The target is ribonuclease P protein component 4 from a Candidatus Methanomethylophilaceae archaeon.

Target sequence: MSRRLPNATIHEIGADLIDKLLTMSEEAVRNGREDRARRYVEIAMAISGKTRVKMPKERKFCKNCHLPLMPGVTCTVRLSSHKVCMRCNVCGEVRRLPYIREQRT

Starting nanobody, numbered sequentially along the chain: QVQLQESGGGLVQPGGSLRLSCAASGSISNIKAMGWYRQTPGNQRELVATIYSDGGTNYADSLKGRFTISRENAENTVYLQMNSLKPEDTAIYYCKYVEPRRGRGSPEYWGQGTQVTVSS

Modelled complex:
């Protein structure tokens, strides 16, 4: 019997693991464990690549240092024109996100 | 390899001032961020202040107006001017250097720490 799972099942497992890891990452930040928080994001990214499950768009992280971006905690947020700009407080990397995405239905 | 040398710590009375410095040396090609963290016994290191490559700064909310971070570009040195010091500012202060990188993040380097003690 093959140990490989169908692609749909692999995607479901991957999505569940990614969600759990990102949640654990945010908790690690709140507990002052930045190195652990980064590791959880990095593992989630590896699972995303392996399973082809996209990282959740609403769960932002720093693309440079892989810290989860939590406004008022790990990042500073500014609105500029039609974009949300999130700067990582640790390394200064900026992510610019479309503002009007929240108006789509 | 990057090495960080911290100085300027010591004992000071409440209301006093100290200036910490951190010099980065070694294989320095560029700086993404440099800054200061502090740690008291039994607690995690907490961010105090960071200065970024574009000159932007970030400060812990509780320290607003009392501490100023600055940078001397020619020598890869950052300073933390600490004014109106309080007993709760007593901690080991660590310098941190963040190197530019793409992909899996930037290498981070830590100093050995310098003790700041605010007491009568």
């Amino acid at each position: 019997m093959s140990r490989r799972l169908p692609n749909a099942t692999i995607h479901e497992i991957g999505a569940d693991l990614i969600d759990k890891l990102l949640t654990m990452s945010e908790e690690a930040v709140r507990n002052g464990r930045e190195d652990r928080a980064r590791r959880y994001v990095e593992i989630a990214m590896a699972i995303s690549g392996k399973t082809r499950v996209k990282m959740p768009k609403e769960r932002k992280f720093c693309k440079n240092c892989h810290l989860p971006l939590m406004p008022g905690v790990t990042c500073t947020v500014r609105l500029s024109s039609h974009k949300v700009c999130m700067r990582c407080n640790v390394c200064g990397e900026v992510r610019r996100l479309p503002y009007i995405r929240e108006q789509r239905t | 390899q990057v090495q960080l040398q911290e100085s300027g710590g010591g004992l000071v009375q409440p209301g006093g001032s100290l200036r910490l410095s951190c010099a980065a040396s070694g294989s320095i090609s560029n700086i993404k961020a440099m800054g200061w963290y502090r740690q008291t016994p039994g607690n995690q290191r907490e961010l105090v202040a960071t200065i970024y490559s574009d000159g932007g700064t970030n400060y812990a909310d509780s320290l607003k107006g009392r501490f100023t971070i600055s940078r001397e570009n020619a020598e890869n040195t950052v300073y933390l001017q600490m004014n109106s010091l309080k007993p709760e500012d007593t901690a080991i202060y660590y310098c941190k250097y963040v190197e530019p990188r793409r992909g899996r993040g930037s290498p981070e380097y830590w100093g050995q720490g310098t003790q700041v003690t605010v007491s009568s």

All structures and binding outcomes here are predictions from modeled complexes, and none is measured.

The first round makes the Y52E change in the binder's CDR2, and it seems to hurt predicted binding badly. In the parent, Y52 lies against the target's R87, N89, C91 and G92 and hydrogen bonds to the backbone of N89. With glutamate there, the binder has no reliable placement on the target. An acid might look like a good partner for the target's R87, but the likely lesson is that a charge cannot replace the broad face of a ring on this patch. The starting design remains the parent.

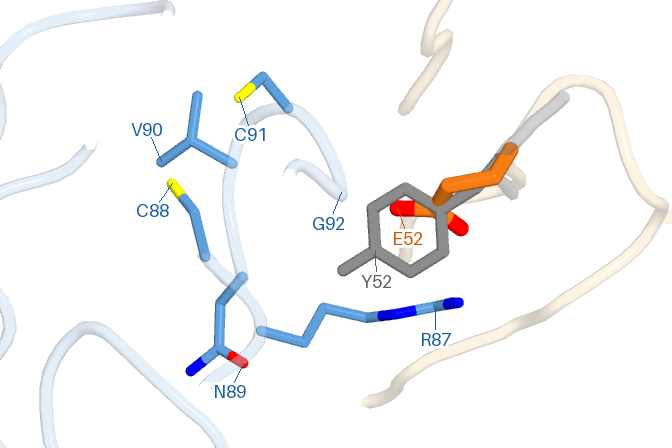
Y52E is overlaid on the parent's pose beside target residues R87 to G92, with the old side chain gray, the new one orange and the target's residues blue. In every panel, a dashed line is a polar contact in that particular model; the description keeps to bonds found in a majority of the models.

Round two tries G56Y, also in CDR2. It seems that this variant binds the target far less strongly than the parent in the model. The binder's G56 only grazes the target's R87, and the tyrosine variant finds no dependable pose. There may be no room for a ring, or the loop may need a backbone shape that glycine adopts easily. Glycine stays.

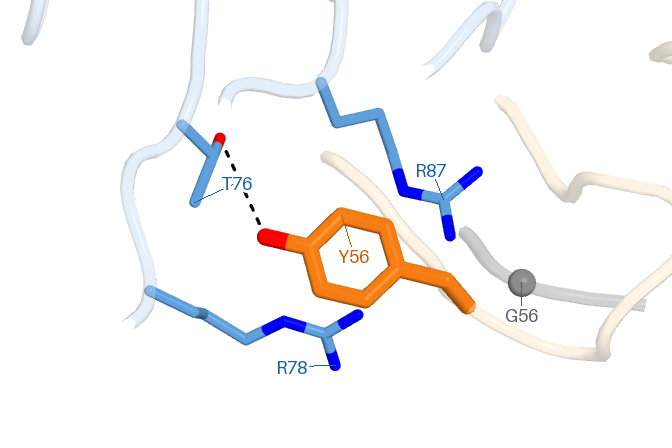
G56Y is shown with target residues T76, R78 and R87.

Round three returns to CDR2 with Y52L, which is predicted to leave the nanobody a poorer binder than the parent. The setback is smaller than with glutamate, but again no convincing complex forms. Leucine is nonpolar, yet branched where tyrosine is flat, and it has no hydroxyl. Hydrophobicity alone appears insufficient to cover the target's R87, N89, C91 and G92, and the change is dropped.

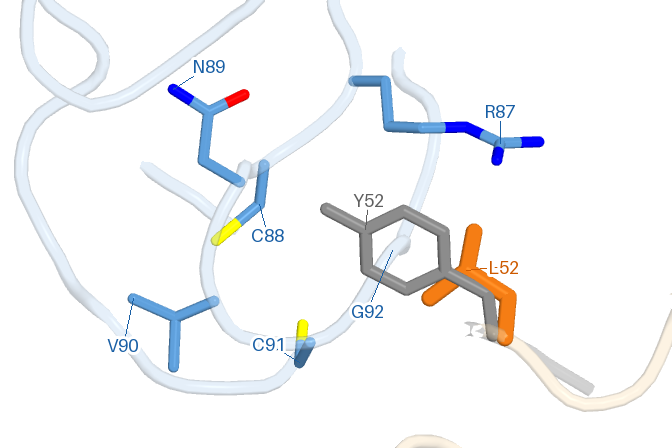
Y52L is overlaid on the parent's pose beside target residues R87 to G92.

With G103T in CDR3, predicted target binding is about preserved. Neither glycine nor threonine makes a lasting contact here. Elsewhere, the binder's V98 settles against the target's C91 and the backbone of its R101 hydrogen bonds to the target's N64. Its N58 leaves the target's N89, and its K96 is no longer close to the target's R38. These shifts bring no net gain, so the parent is unchanged.

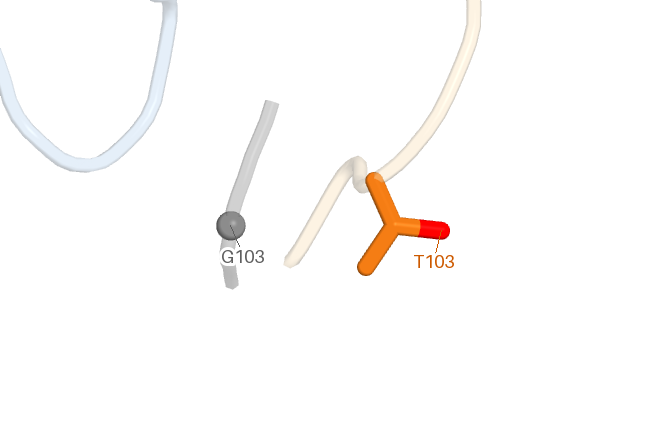
G103T is shown with the parent overlaid on the variant's pose, and no target residue is near enough to draw.

Under R104L, the next change in CDR3, the predicted affinity hardly moves. The binder's R104 only brushes the target's N64, whereas leucine rests against the target's E42 and H66. A nonpolar side chain probably gains little from such polar partners, so the added contact need not mean added affinity. The change is not kept.

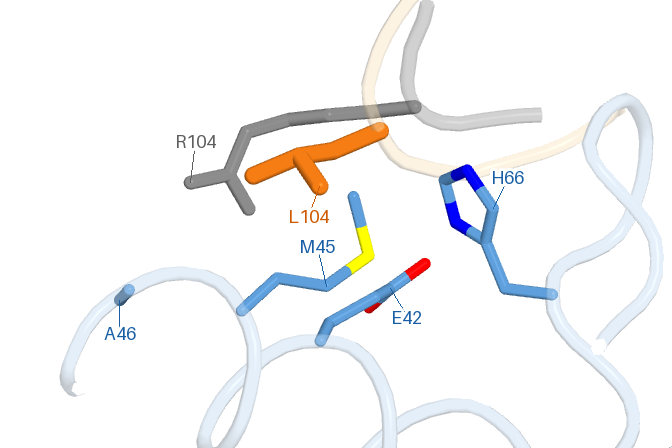
R104L is shown with target residues E42, M45, A46 and H66.

Round six reverses a charge in CDR3 with E108R, and the change seems to help predicted binding. The binder's E108 forms a salt bridge with the target's R38. Arginine gives that up and lies against R38, putting two positive charges together, which by itself would not suggest a gain. However, the binder's R101 now forms a salt bridge with the target's E42 and two hydrogen bonds with N64, while the binder's K96 is no longer close to R38. Arginines can stack despite their charge, and the benefit plausibly comes from a CDR3 that seats better as a whole. The E108R variant becomes the parent.

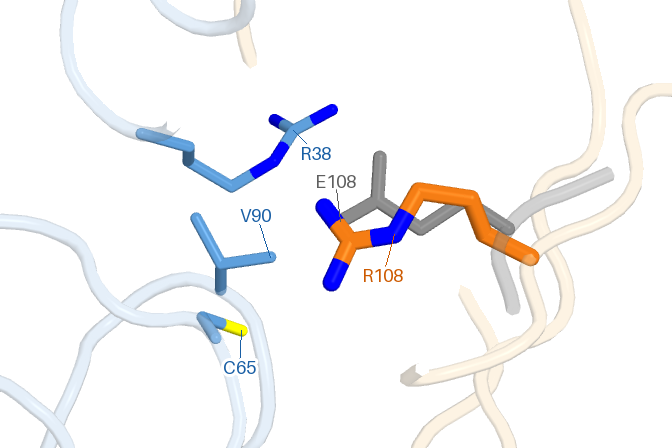
E108R is shown with target residues R38, C65 and V90.

Round seven combines A33S in CDR1 with Y52F in CDR2. It seems that the double variant binds more strongly than the parent in the model. Serine keeps alanine's contact with the target's C91 and adds a hydrogen bond to the backbone of V90. Phenylalanine loses tyrosine's hydrogen bond to the target's N89 but covers the same four residues.

The binder's T50 now hydrogen bonds to the backbone of the target's N89, and in the framework L47 meets that same residue while Y37 hydrogen bonds to the target's E34. Neither change can be credited alone. Still, alongside the glutamate and leucine results, this suggests that the ring matters more than the hydroxyl at binder position 52. Both changes are carried forward.

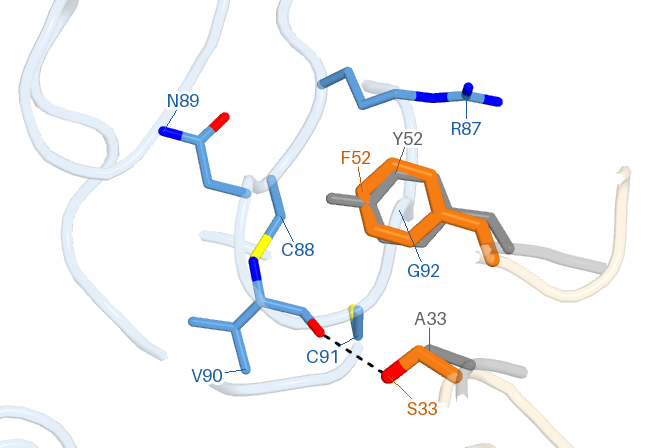
A33S and Y52F are shown with target residues R87 to G92.

Against this new parent, K32S in CDR1 is predicted to leave a much poorer binder. The binder's K32 reaches along the target's N64, C91 and E93 and forms a salt bridge with E93. Serine is short and uncharged and holds none of these. The binder's R101 also loses its salt bridge to the target's E42 and part of its hold on N64. The lysine thus appears to supply reach and charge while helping to steady CDR3, and it is retained.

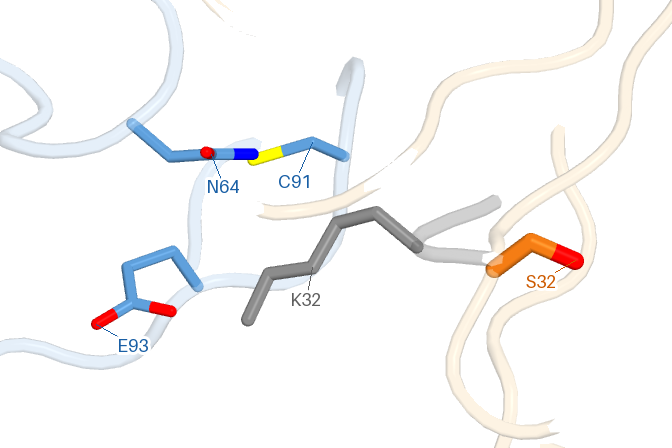
K32S is shown with target residues N64, C91 and E93.

With K32V in CDR1 and D54R in CDR2 together, predicted target binding is diminished. The nanobody adopts a different pose, in which V32 touches the target's E34 and V90 and the salt bridge to E93 is gone. The binder's D54 pairs with the target's R87 in the parent, whereas R54 lies along the target's N89 to G92 and makes a backbone-to-backbone hydrogen bond with N89. The new contacts apparently fail to make up for the old arrangement, though the blame cannot be divided between the changes. Neither is kept.

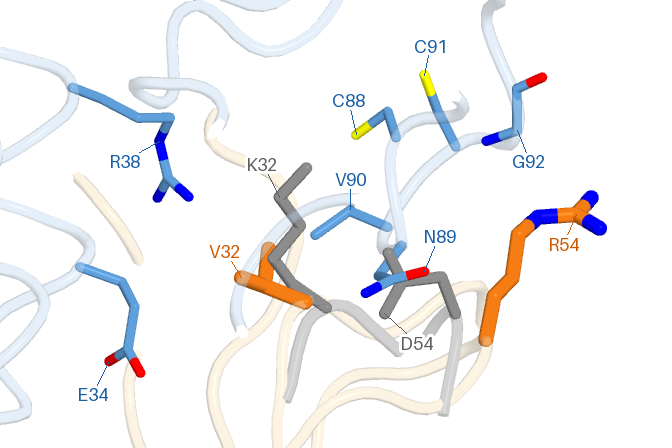
K32V and D54R are shown with target residues E34, R38 and C88 to G92, with the parent overlaid on the variant's pose.

Under N58D in CDR2, the predicted affinity falls sharply. The binder's N58 rests on the target's N89, and the aspartate variant has no trustworthy pose. The two side chains are nearly the same shape, so the probable cause is the negative charge or the loss of the amide's hydrogen bond donor. The parent stands.

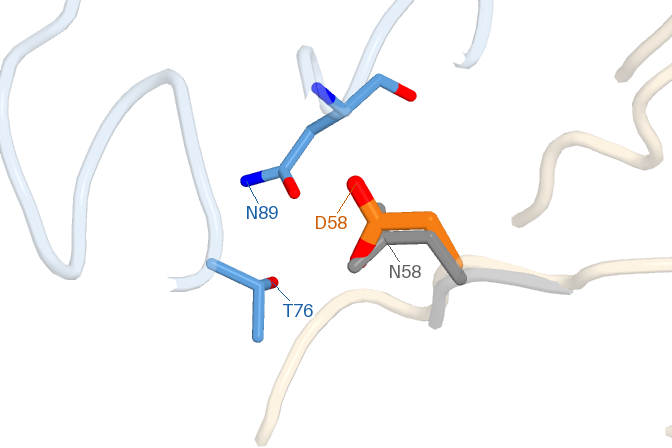
N58D is overlaid on the parent's pose beside target residues T76 and N89.

Round eleven makes the K96N change in CDR3, which seems to hurt predicted binding severely. In this parent the binder's K96 forms a salt bridge with the target's E34, while asparagine makes no stable contact. The pose shifts, so that the binder's R108 takes over E34, and both it and the binder's V98 touch the target's V90. The price is three contacts from binder to target: K32 on E93, Y37 to E34 and T50 to the backbone of N89. The damage may owe more to this displacement than to the missing salt bridge. Lysine stays.

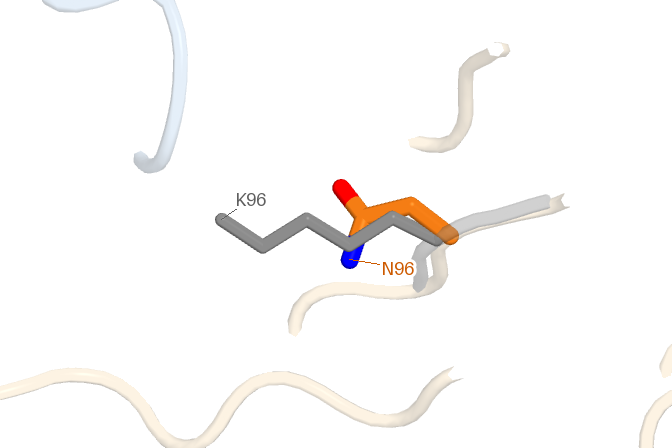
K96N is shown with the parent overlaid on the variant's pose, and no target residue is near enough to draw.

Round twelve pairs K32Y in CDR1 with R101L in CDR3. It seems that this variant binds far less strongly than the parent in the model, and it has no credible pose. The changes remove the salt bridges from the binder's K32 to the target's E93 and from its R101 to the target's E42. Leucine also cannot reproduce the side-chain hydrogen bonding that arginine offers around the target's N64 and H66. Either loss could be enough, and both changes are discarded.

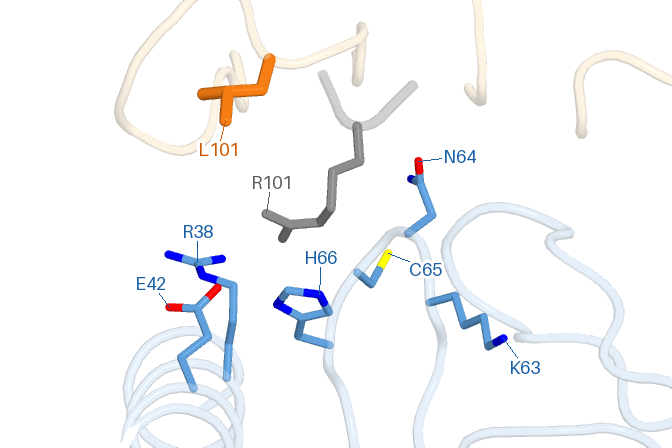
R101L is overlaid on the parent's pose beside target residues R38, E42 and K63 to H66.

Against the parent, S106A in CDR3 is predicted to leave binding essentially unchanged. The binder's S106 hydrogen bonds to the target's N64, and alanine simply rests against it, while the binder's R101 picks up a hydrogen bond to the backbone of the target's K63. The serine hydroxyl looks dispensable when the replacement is small. With nothing gained, the parent keeps serine.

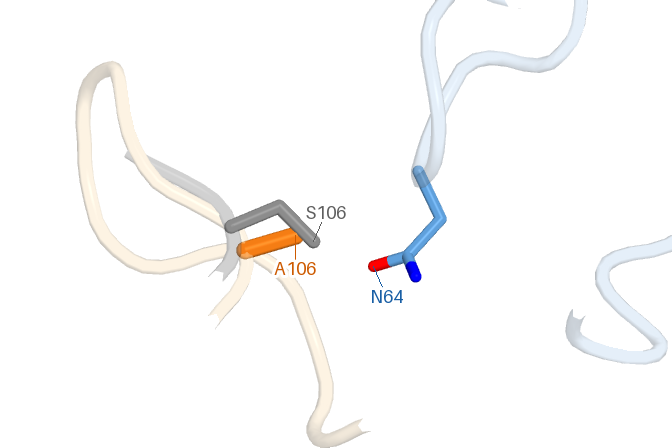
S106A is shown with target residue N64.

With S106E at the same position, predicted target binding is greatly diminished, and the model cannot place the binder with confidence. Since alanine is tolerated, the lost serine hydrogen bond is an unlikely explanation. More probably, a longer, negatively charged side chain does not fit beside the target's N64. The change is dropped.

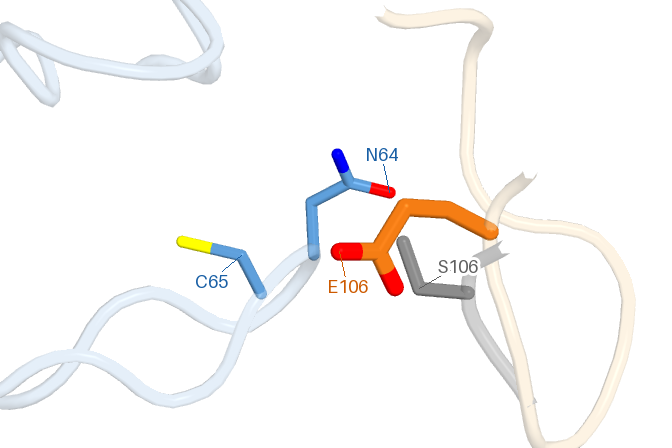
S106E is shown with target residues N64 and C65.

Under N58Y in CDR2, the predicted affinity moves upward. Tyrosine rests on the target's N89 as asparagine does, but offers a broader, still uncharged surface. The backbone of the neighboring binder residue T57 gains a hydrogen bond to the target's R87, while the binder's D54 loses its salt bridge to that arginine. The ring may settle CDR2 more snugly, and that salt bridge is evidently not required. This variant becomes the parent.

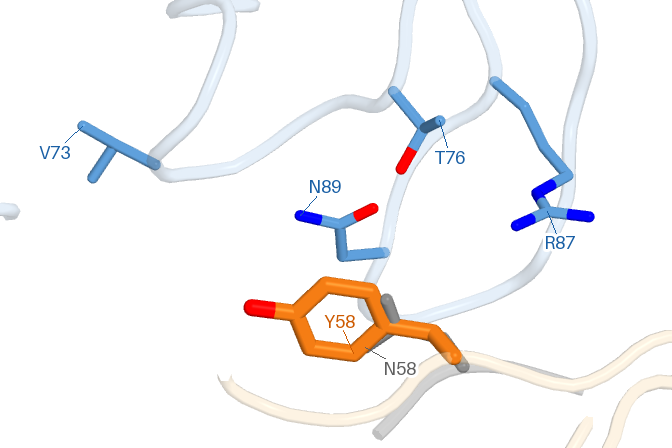
N58Y is shown with target residues V73, T76, R87 and N89.

Round sixteen combines Y58E in CDR2 with S106N in CDR3, and the pair seems to hurt predicted binding greatly. In the parent, Y58 covers the target's N89 and S106 hydrogen bonds to the target's N64, but the variant yields no reliable complex. An acid at position 58 echoes the N58D result and is a natural suspect, although the larger residue at 106 may also contribute. Neither change is kept.

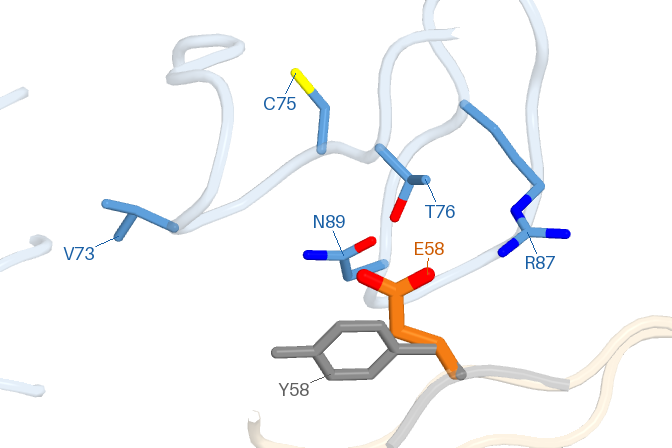
Y58E is overlaid on the parent's pose beside target residues V73, C75, T76, R87 and N89.

Round seventeen joins M34L in CDR1 with K96L in CDR3. It seems that this variant binds about as strongly as the parent in the model. Binder position 34 makes no persistent target contact with either side chain. Leucine at 96 only skims the target's V90, giving up both the salt bridge to E34 and the unfavorable closeness to R38.

Elsewhere, the binder's R101 gains a hydrogen bond to the backbone of the target's K63, its S106 settles against the target's N64, and its Q44 leaves the target's N31. The lost attraction and lost repulsion may offset each other. In this pairing, at least, position 96 needs no charge, and the contacts do not fully explain why asparagine fares so much worse. The parent is retained.

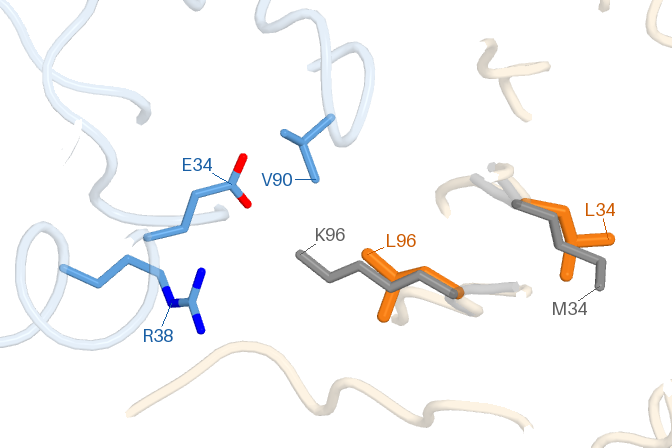
M34L and K96L are shown with target residues E34, R38 and V90.

Against the parent, S33L in CDR1 is predicted to leave a far poorer binder. The binder's S33 sits on the target's C91 and hydrogen bonds to the backbone of V90, and with leucine no dependable pose remains. Alanine supports a complex without that hydrogen bond, so crowding is the likelier cause. Serine stays.

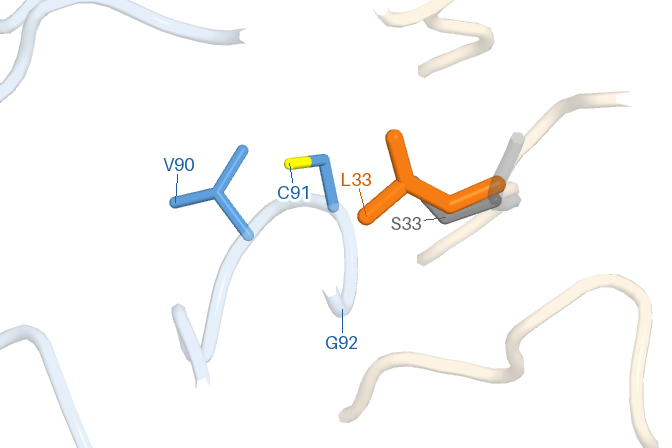
S33L is overlaid on the parent's pose beside target residues V90, C91 and G92.

With Y58T in CDR2, predicted target binding is sharply diminished. Threonine still touches the target's N89, and the binder's D54 regains its salt bridge with the target's R87. However, the binder's T57 loses its backbone hydrogen bond to R87, and its K32 leaves the target's N64. Merely touching N89 appears insufficient, and the small, branched side chain probably supports CDR2 less well than the ring. The change is not kept.

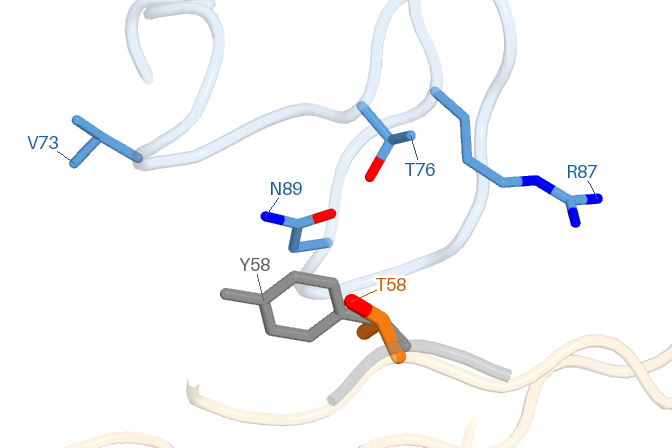
Y58T is shown with target residues V73, T76, R87 and N89.

The best design overall is the parent from round fifteen, carrying A33S, Y52F, N58Y and E108R. It has a confidently modeled interface and is predicted to bind far better than the starting nanobody.

Final sequence: QVQLQESGGGLVQPGGSLRLSCAASGSISNIKSMGWYRQTPGNQRELVATIFSDGGTYYADSLKGRFTISRENAENTVYLQMNSLKPEDTAIYYCKYVEPRRGRGSPRYWGQGTQVTVSS

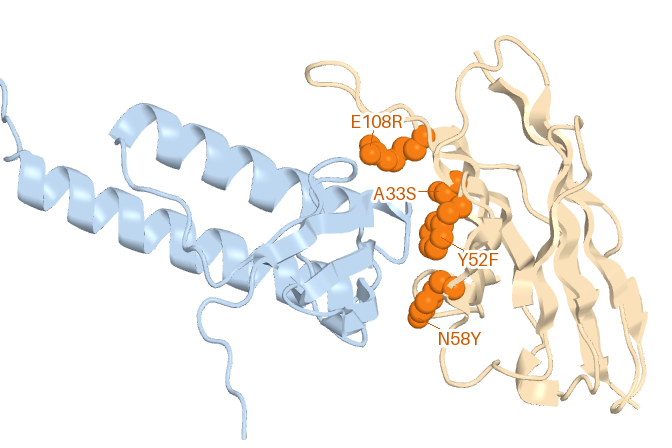
The whole final complex is shown with the target pale blue, the binder pale orange and the side chains that differ from the start as orange spheres.

The predictions favor a binder that fits closely over the target's R87 to E93 stretch. That means aromatic rings at binder positions 52 and 58, a small residue at 33, and a long, positive lysine at 32 to reach the target's E93. The binder's S33 and T50 hydrogen bond to the target's backbone along this stretch, and its T57 backbone engages R87. The framework adds Y37 against the target's E34, L47 against N89, and Q44 against N31 and G32.

In CDR3, the predictions favor keeping R101 engaged with the target's E42, N64 and H66, although that arginine is never changed alone. They prefer arginine to glutamate at binder position 108, despite the nearby target R38, and serine or alanine at 106. Position 96 works as lysine, or as leucine alongside M34L, while the changes tried at 103 and 104 make little difference.

The changes to avoid, by these predictions, are acids at binder positions 52, 58 and 106, bulk at 33 and 56, leucine at 52, threonine at 58, asparagine at 96 and shortening K32. Salt bridges to the target's R38 and R87 are both lost in rounds that improve predicted binding, so a charge pair is best judged by how the surrounding loops sit.